A tyrosine on a strand of the DUF177 domain-containing protein from Actinomycetota marks the site this antibody Fv is modelled to bind. The site also takes in an acidic helix, an acidic loop and a hydrophobic patch built around a phenylalanine. All structures and binding effects described here are inferred by computation, and none has been observed experimentally.

Target sequence: MILDTKVKSTDLTQYNDSTVIKRNGYIPINYGNNFIDENDEVKLSSELELKDGLLSVDIKIDFTYKRSCVRCLNLSNNSEINELSSKVNIYEENDFELSHDDEYFDLEPIISEMIIDKMQNNFICNVECKGLCTNCGINLTKKSCNCEEKNLKESPFSSLSQLDL

Starting Fv: VH: EVQLVESGGGLVQPGGSLRLSCAASGFRLRLYFMHWVRQAPGKGLEWVASIYPRYDNTYYADSVKGRFTISADTSKNTAYLQMNSLRAEDTAVYYCARDLRGPGGYLSGGMAYWGQGTLVTVSS VL: DIQMTQSPSSLSASVGDRVTITCRASQSIYSFLAWYQQKPGKAPKLLIYSASSLQSGVPSRFSGSRSGTDFTLTISSLQPEDFATYYCQQNFVGGNPGTFGQGTKVEIK

The predicted pose of the binder on its target:
């Protein structure tokens, strides 16, 4: 189930103090060697308040994601919590693409940045990771290959010309 | 309206340097992944480099690591590709592209907008 | 490195034909695959992202599907404007994007 990140702008009038949402769902993120699988859940808690053209946004997300080892590409699960408090001028250009004339305030840009913020570091599954074979690409943590390192050197130019079929 | 305009291509000798520019309009470059993709004459597409300007995260194909540098100047809404130690195999049309940031609200990867390309020829 | 094997390298078809192009990844890339169309002298155009999601403004005759590491682009009824070269591209590893397939040229029969 796709995460519902939208809040009706009419729920945020000057006579409403604030609105609170709690939602769960899937949000497809692919960033670097990290991604959210369709079975991974994102839990969203948010409080919004609009005063004098400033949208105050408090967001907490709790999510799991998969991270790929930068050497061997093997996956592992990781869980993160991120929180953000921000004030956004919805009458001016802003980093979250929120505007005073939108029917819905869509928090997806903010939520995506909060997720990506936790995905900045490279992951290595262990210090002794063997990685992928540089010649055949086989995953050396799962299988072995008969490639000899002295025989792994290929001419880069011939590979491009051979693909002209 | 989203537009990308590449410039800075030309003829250069092997070992030389060239700087490509990608002037962006209709969106804030800071908010999107930007890419350089090249295509040698009569050949397929080859990814070269990417930048996420908000975090200044850069990514390079193995074929260009250590020789090319991608950068962005968000005040000019322009991305750059600095190409050093050029080789004959770097001869290509170079495209700049903006990644998809969510029709439907997703950051899932896909180059939704492209420039028209600029030709780089590396020949003695 | 993840290798993308695209097939066929070329095909001839008539207007109205169902056309199928395949890409195979050397290991799982989940649904992180895009399809592009490129006409001679033009920049590529994104057709499909996330294996099966249709990009805005792309006709519904284009569709994408995934079965494990096999990905398929289908044109249900080929139109005159669809004669072009098609590329798949994985964007799972090495940041966004990754490796392109070698392309499939679709020619008029």
């Amino acid at each position: 189930m796709i995460l519902d990140t939208k809040v009706k702008s009419t729920d945020l009038t000057q006579y409403n103090d604030s609105t609170v949402i709690k939602r769960n769902g899937y949000i497809p993120i692919n960033y670097g060697n990290n991604f959210i699988d369709e079975n991974d859940e994102v839990k969203l808690s948010s409080e919004l308040e609009l005063k004098d053209g400033l949208l105050s946004v408090d967001i907490k997300i709790d999510f799991t994601y998969k991270r790929s080892c930068v050497r061997c590409l093997n996956l592992s699960n990781n869980s993160e919590i991120n929180e953000l408090s921000s004030k956004v001028n919805i009458y001016e250009e802003n980093d979250f693409e929120l505007s005073h004339d939108d029917e819905y305030f869509d928090l997806e840009p903010i939520i995506s940045e909060m997720i990506i913020d936790k995905m900045q570091n490279n992951f290595i599954c262990n210090v002794e990771c063997k990685g992928l074979c540089t010649n055949c690409g086989i995953n050396l943590t799962k299988k072995s290959c008969n490639c000899e390192e002295k025989n792994l050197k290929e001419s880069p130019f011939s590979s491009l010309s051979q693909l002209d079929l | 309206e989203v537009q990308l305009v590449e410039s800075g291509g030309g003829l250069v000798q092997p070992g030389g340097s060239l700087r490509l520019s990608c002037a962006a309009s209709g969106f804030r470059l800071r908010l999107y992944f930007m890419h350089w993709v090249r295509q040698a004459p009569g050949k397929g597409l080859e990814w070269v480099a990417s930048i996420y300007p908000r975090y200044d995260n850069t990514y390079y194909a193995d074929s260009v690591k250590g020789r090319f540098t991608i950068s962005a100047d968000t005040s000019k809404n322009t991305a750059y590709l600095q190409m050093n130690s050029l080789r004959a195999e770097d001869t290509a049309v170079y495209y700049c592209a903006r990644d998809l940031r969510g029709p439907g609200g997703y950051l899932s990867g896909g180059m939704a907008y492209w420039g028209q390309g600029t030709l780089v020829t590396v020949s003695s | 490195d993840i290798q993308m094997t695209q097939s066929p390298s070329s095909l001839s078809a008539s207007v109205g034909d169902r056309v199928t192009i395949t890409c195979r990844a050397s290991q799982s890339i989940y649904s992180f695959l895009a399809w592009y169309q490129q006409k001679p002298g033009k920049a590529p155009k994104l057709l499909i992202y996330s294996a099966s999601s249709l990009q805005s403004g792309v006709p519904s005759r284009f569709s994408g599907s995934r079965s494990g590491t096999d990905f398929t682009l289908t044109i249900s009824s080929l139109q005159p404007e669809d004669f072009a070269t098609y590329y798949c591209q994985q964007n799972f590893v090495g940041g966004n994007p990754g490796t392109f397939g070698q392309g499939t040229k679709v020619e008029i029969k």

Numbering runs sequentially along each chain and follows no antibody scheme. The tyrosine is target Y31, met at the outset by heavy-chain F33, Y52 and N57. Each mutant is made from, and compared with, the best design so far, called the incumbent.

Heavy-chain L107I + light-chain F32S replaces a CDR-H3 leucine that rests on target I116 and pairs its backbone with target N30, and a CDR-L1 ring lying against target N30 and F35. The calculation strongly disfavors this mutant. No reliable pose emerges, so the cause is uncertain: serine gives up the ring's surface, and a β-branched isoleucine may disturb the backbone pairing.

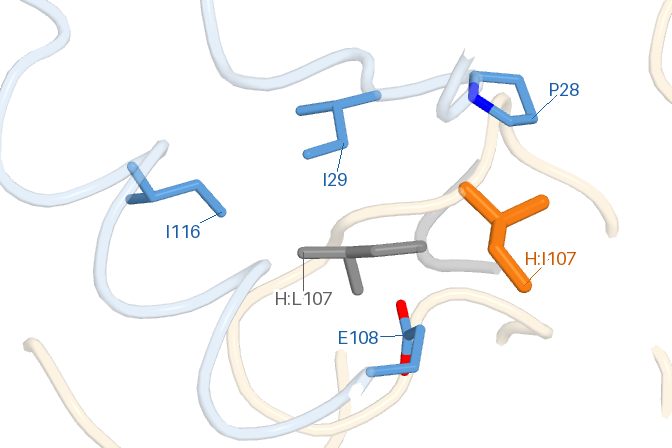
Heavy-chain L107I, with the old side chain in gray, the new one in orange, and target P28, I29, E108 and I116 in blue. Dashes in these pictures mark polar contacts in a single prediction; the discussion ignores those that don't recur across predictions.

Heavy-chain Y32E + L107E + light-chain Y30W alters the same leucine, a heavy-chain tyrosine hydrogen-bonded to target E97, and a light-chain tyrosine against target F35 and L75. The predicted effect is strongly negative. The Fv cannot be placed with confidence, plausibly because the added carboxylates face an already acidic surface.

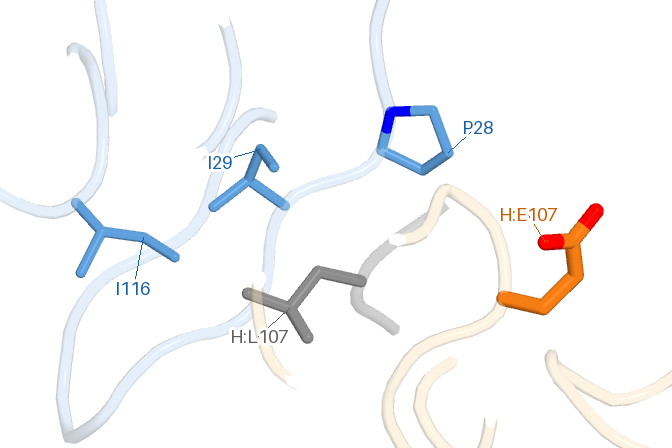
Heavy-chain L107E, overlaid on the incumbent's pose, with target P28, I29 and I116.

In heavy-chain N57D + light-chain F32G, the original asparagine hydrogen-bonds to target Y31 and Q120, while the phenylalanine covers target N30 and F35. This mutant is expected to be a weaker binder. Its pose is unresolved, but loss of the light-chain ring is again a suspect.

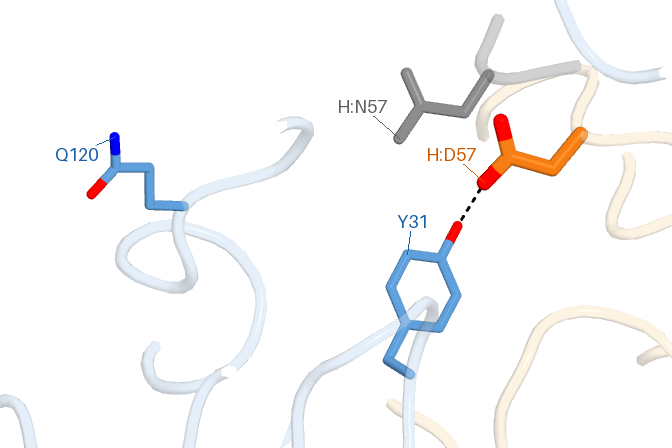
Heavy-chain N57D beside target Y31 and Q120.

Heavy-chain R28G + Y106F + light-chain Y30R changes residues that, respectively, form a salt bridge with target D95, lean on target I2 and P28, and contact target F35 and L75. The modelled interface deteriorates. Without a trustworthy pose, the loss cannot be apportioned among a missing charge, a missing hydroxyl and an arginine placed at a hydrophobic patch.

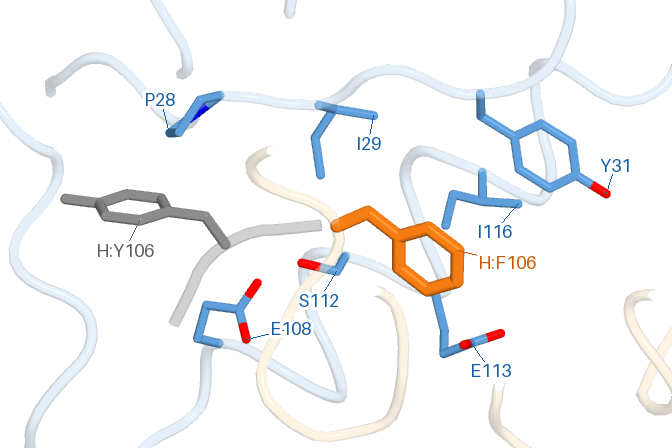
Heavy-chain Y106F, overlaid on the incumbent's pose, among target P28, Y31, E108 and I116.

Heavy-chain G105H + Y106L replaces a CDR-H3 glycine that grazes target E108 and its neighbor on target I2 and P28. The predicted effect is negative. No dependable structure results; the loop may need glycine's flexibility, tyrosine's reach, or both.

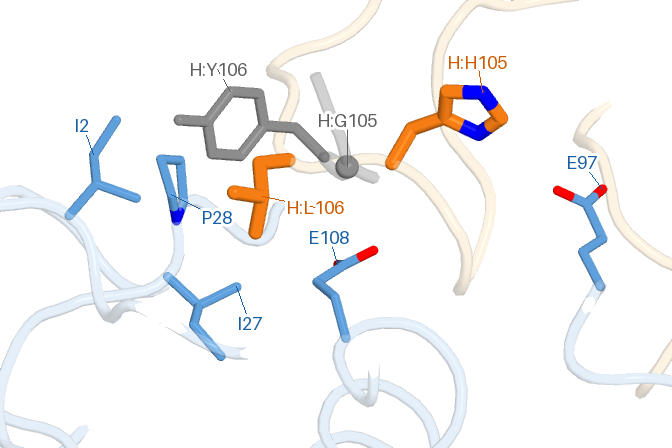
Heavy-chain G105H + Y106L with target I2, I27, P28 and E108.

Heavy-chain N57D + light-chain V93D puts aspartates in place of the asparagine bonded to target Y31 and Q120 and a CDR-L3 valine touching target L73. The calculation favors the pair, and it becomes the incumbent. Heavy-chain D57 only brushes target Y31 and light-chain D93 has no lasting partner, so their own contacts do not explain the gain. It may come from a shift in pose, which brings light-chain S31 and R66 to target E38 and moves heavy-chain Y106 off target P28.

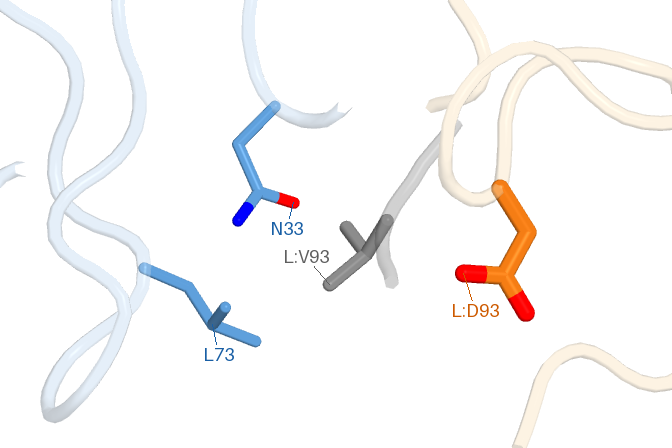
Light-chain V93D near target N33 and L73.

Heavy-chain Y106W + light-chain F32N + F92M exchanges a set of rings: the first now sits on target Y31 and I116, the second on N30 and F35, and the third on F35. A much weaker binder is expected. The tryptophan finds broad contact, the asparagine hydrogen-bonds to target N30 and the methionine still reaches target F35. However, light-chain position 32 leaves F35 and light-chain S31 loses target E38, which may outweigh those contacts.

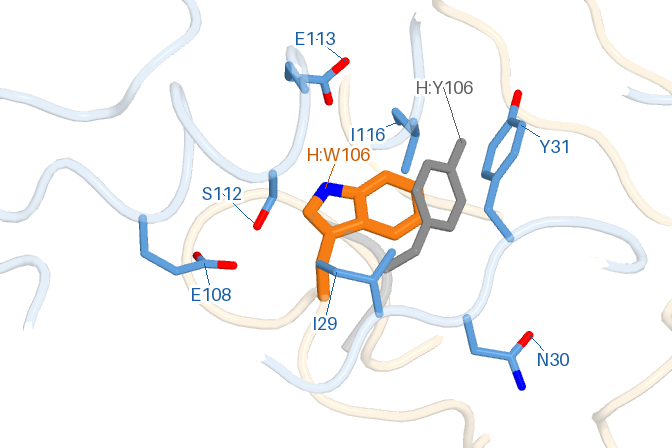
Heavy-chain Y106W with target I29, Y31, S112 and I116.

Heavy-chain Y55R replaces a CDR-H2 tyrosine that hydrogen-bonds to target E113 on the helix. The modelled interface improves, and the replacement is carried forward. The arginine forms salt bridges with target E113 and D117 while lying along Y31 and I116. A long aliphatic stem with a positive tip seems well matched to this mixed surface, even though heavy-chain R54 gives up its salt bridge to target D95.

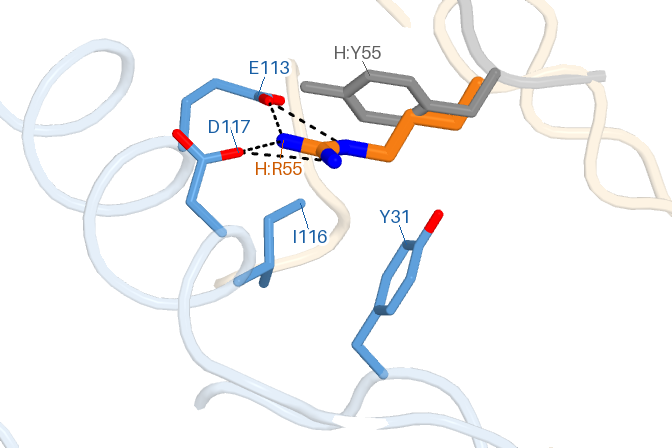
Heavy-chain Y55R with target Y31, E113, I116 and D117, the earlier binder superposed on the mutant's pose.

Heavy-chain L31I + G102Y + light-chain F32W changes a leucine against target D95, a glycine with no stable contact, and the ring now on target I29, N30 and F35. The predicted effect is positive, and all three enter the incumbent. The tryptophan keeps the old ring's partners and adds target P28, the isoleucine meets target E97, and the tyrosine skims target I2 and K6. As the pose adjusts, heavy-chain R101 pairs with target E108, and heavy-chain R28 trades target D95 for E97. The larger indole is a plausible contributor, though this mutant does not isolate it.

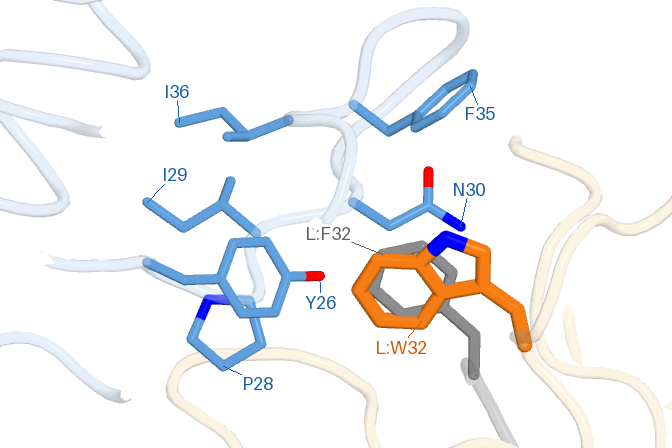
Light-chain F32W against target P28, I29, N30 and F35.

Light-chain S31R + F92M replaces a serine now only just reaching target E38 and a phenylalanine that touches target F35 and makes a backbone hydrogen bond with N30. Predicted binding is essentially unchanged, so the incumbent stays. The arginine gains a salt bridge to target E38 and a hydrogen bond to Y26, and the methionine settles on target L75. Packing lost by heavy-chain Y106 and light-chain W32 may cancel these gains.

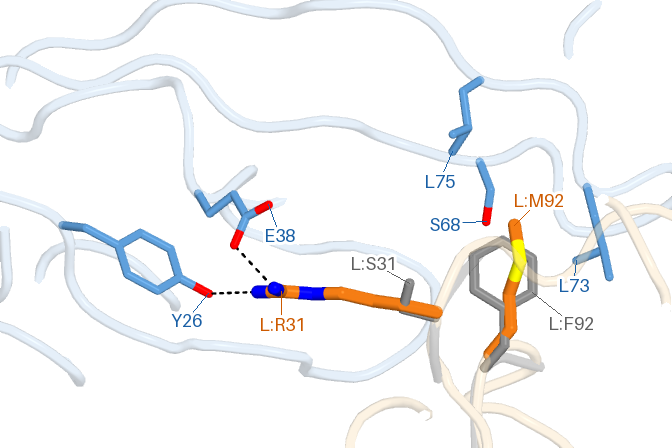
Light-chain S31R + F92M with target Y26, E38, L73 and L75, the earlier binder superposed on the mutant's pose.

Heavy-chain Y102G reverts the tyrosine that skims target I2 and K6. The predicted effect is about neutral, and the incumbent keeps its tyrosine. The glycine makes only glancing contact with target P28 and E108. The earlier gain therefore probably owes more to heavy-chain L31I, light-chain F32W or both.

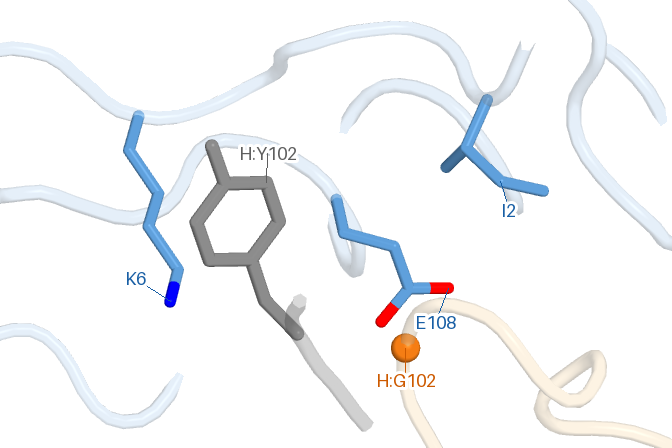
Heavy-chain Y102G near target I2, K6 and E108.

Heavy-chain L100R + light-chain Y30G + W32L alters a leucine with no regular partner, the tyrosine on target F35 and L75, and the tryptophan spanning target P28, I29, N30 and F35. The modelled interface deteriorates sharply. Neither the arginine nor the glycine holds a contact, and the new leucine scarcely reaches target N30. Uncovering the F35 patch is the likeliest cause, although the arginine could also disturb CDR-H3.

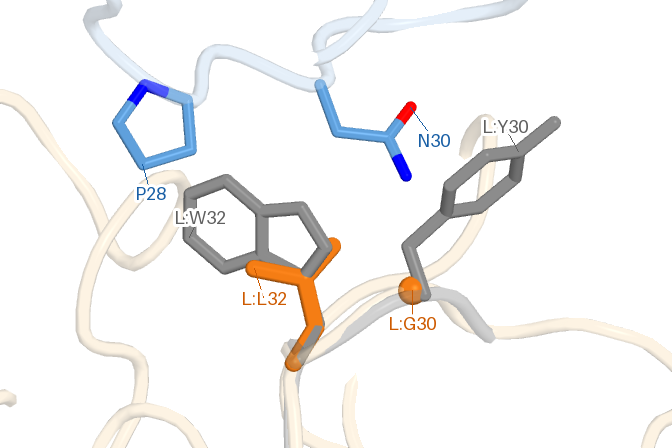
Light-chain Y30G + W32L with target P28 and N30, the earlier binder superposed on the mutant's pose.

Heavy-chain Y52S replaces a ring that lies against target Y31 and hydrogen-bonds to target E113. This single replacement is strongly disfavored by the calculation. Serine hardly meets Y31 and loses the bond, and in the shifted pose heavy-chain R54 and Y106 also shed contacts. A hydroxyl alone appears insufficient: the ring probably both supplies packing and carries that hydroxyl out to the helix.

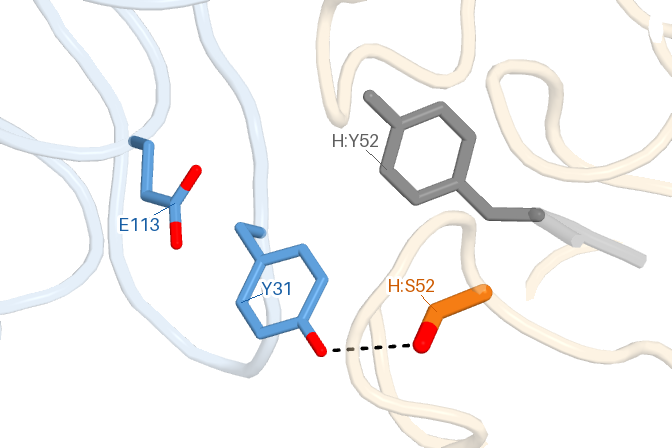
Heavy-chain Y52S beside target Y31 and E113.

Heavy-chain R101L + light-chain W32Q changes the arginine paired with target E108 and the tryptophan over target P28, I29, N30 and F35. The mutant is expected to bind far more weakly. The leucine finds no steady partner, and the glutamine keeps only a hydrogen bond to target N30. Either the broken salt bridge or the lost aromatic surface could be responsible.

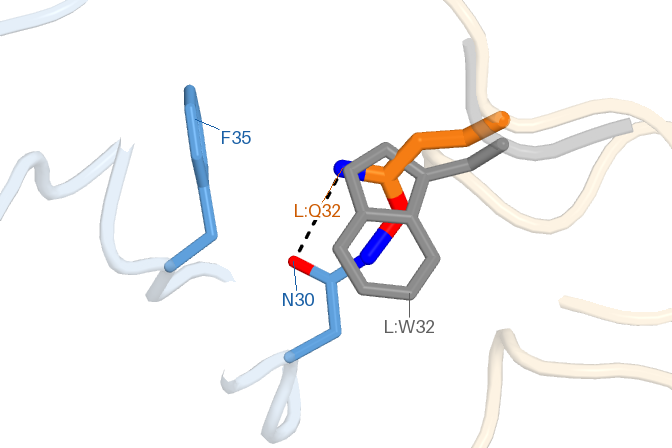
Light-chain W32Q with target N30 and F35, the earlier binder superposed on the mutant's pose.

Heavy-chain G105K adds a side chain where glycine now lightly touches target P28. The calculation disfavors it. The lysine merely grazes target E108, while heavy-chain R101 loses its salt bridge to that residue. Together with the earlier histidine mutant, this suggests that a bulky side chain here unsettles the loop.

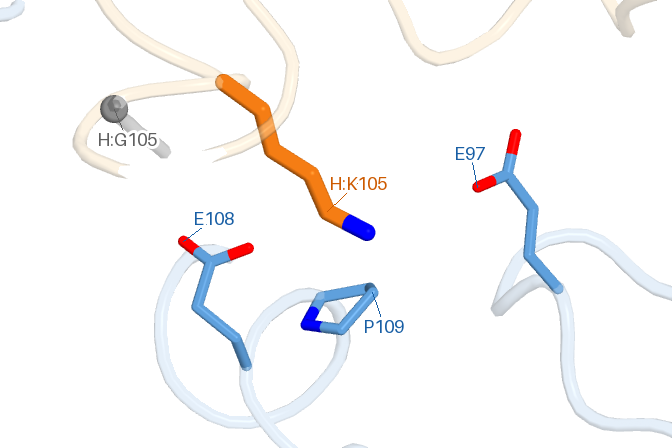
Heavy-chain G105K with target E97, E108 and P109, the earlier binder superposed on the mutant's pose.

The best design overall carries heavy-chain L31I + Y55R + N57D + G102Y and light-chain F32W + V93D. It is expected to be a much stronger binder than the starting Fv, and its interface is modelled with confidence.

Final Fv: VH: EVQLVESGGGLVQPGGSLRLSCAASGFRLRIYFMHWVRQAPGKGLEWVASIYPRRDDTYYADSVKGRFTISADTSKNTAYLQMNSLRAEDTAVYYCARDLRYPGGYLSGGMAYWGQGTLVTVSS VL: DIQMTQSPSSLSASVGDRVTITCRASQSIYSWLAWYQQKPGKAPKLLIYSASSLQSGVPSRFSGSRSGTDFTLTISSLQPEDFATYYCQQNFDGGNPGTFGQGTKVEIK

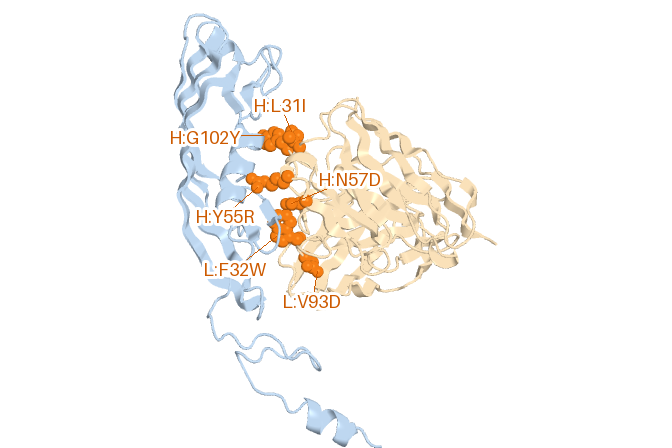
The whole final complex, with the target in pale blue, the binder in pale orange and side chains that differ from the start as orange spheres.

The predictions favor a binder that covers target Y31 and F35 with aromatic rings and meets the surrounding acids with arginines. The clearest evidence, from single replacements, is for tyrosine at heavy-chain 52 and arginine at heavy-chain 55, each linking target Y31 to the helix at E113. Heavy-chain F33, D57 and L107 complete the setting around Y31. On the target's F35 side, the preferred arrangement is tryptophan at light-chain 32 flanked by light-chain Y30 and F92, though methionine at 92 seems tolerable. Heavy-chain R28 and R30 serve the acidic loop of target E93, D95 and E97, heavy-chain R101 pairs with target E108, and heavy-chain Y106 rests among target I2, I27 and P28. Heavy-chain 102 accepts tyrosine or glycine about equally.

The calculations argue against trimming heavy-chain Y52 or adding bulk at heavy-chain G105. On the less direct evidence of combined replacements, they also discourage non-aromatic residues at light-chain 30 and 32, acids at heavy-chain 32 and 107, and changes to heavy-chain R101, Y106 or L107. Positive charge alone is not enough on this acidic target: it appears to help where it reaches a carboxylate and preserves the packing around it.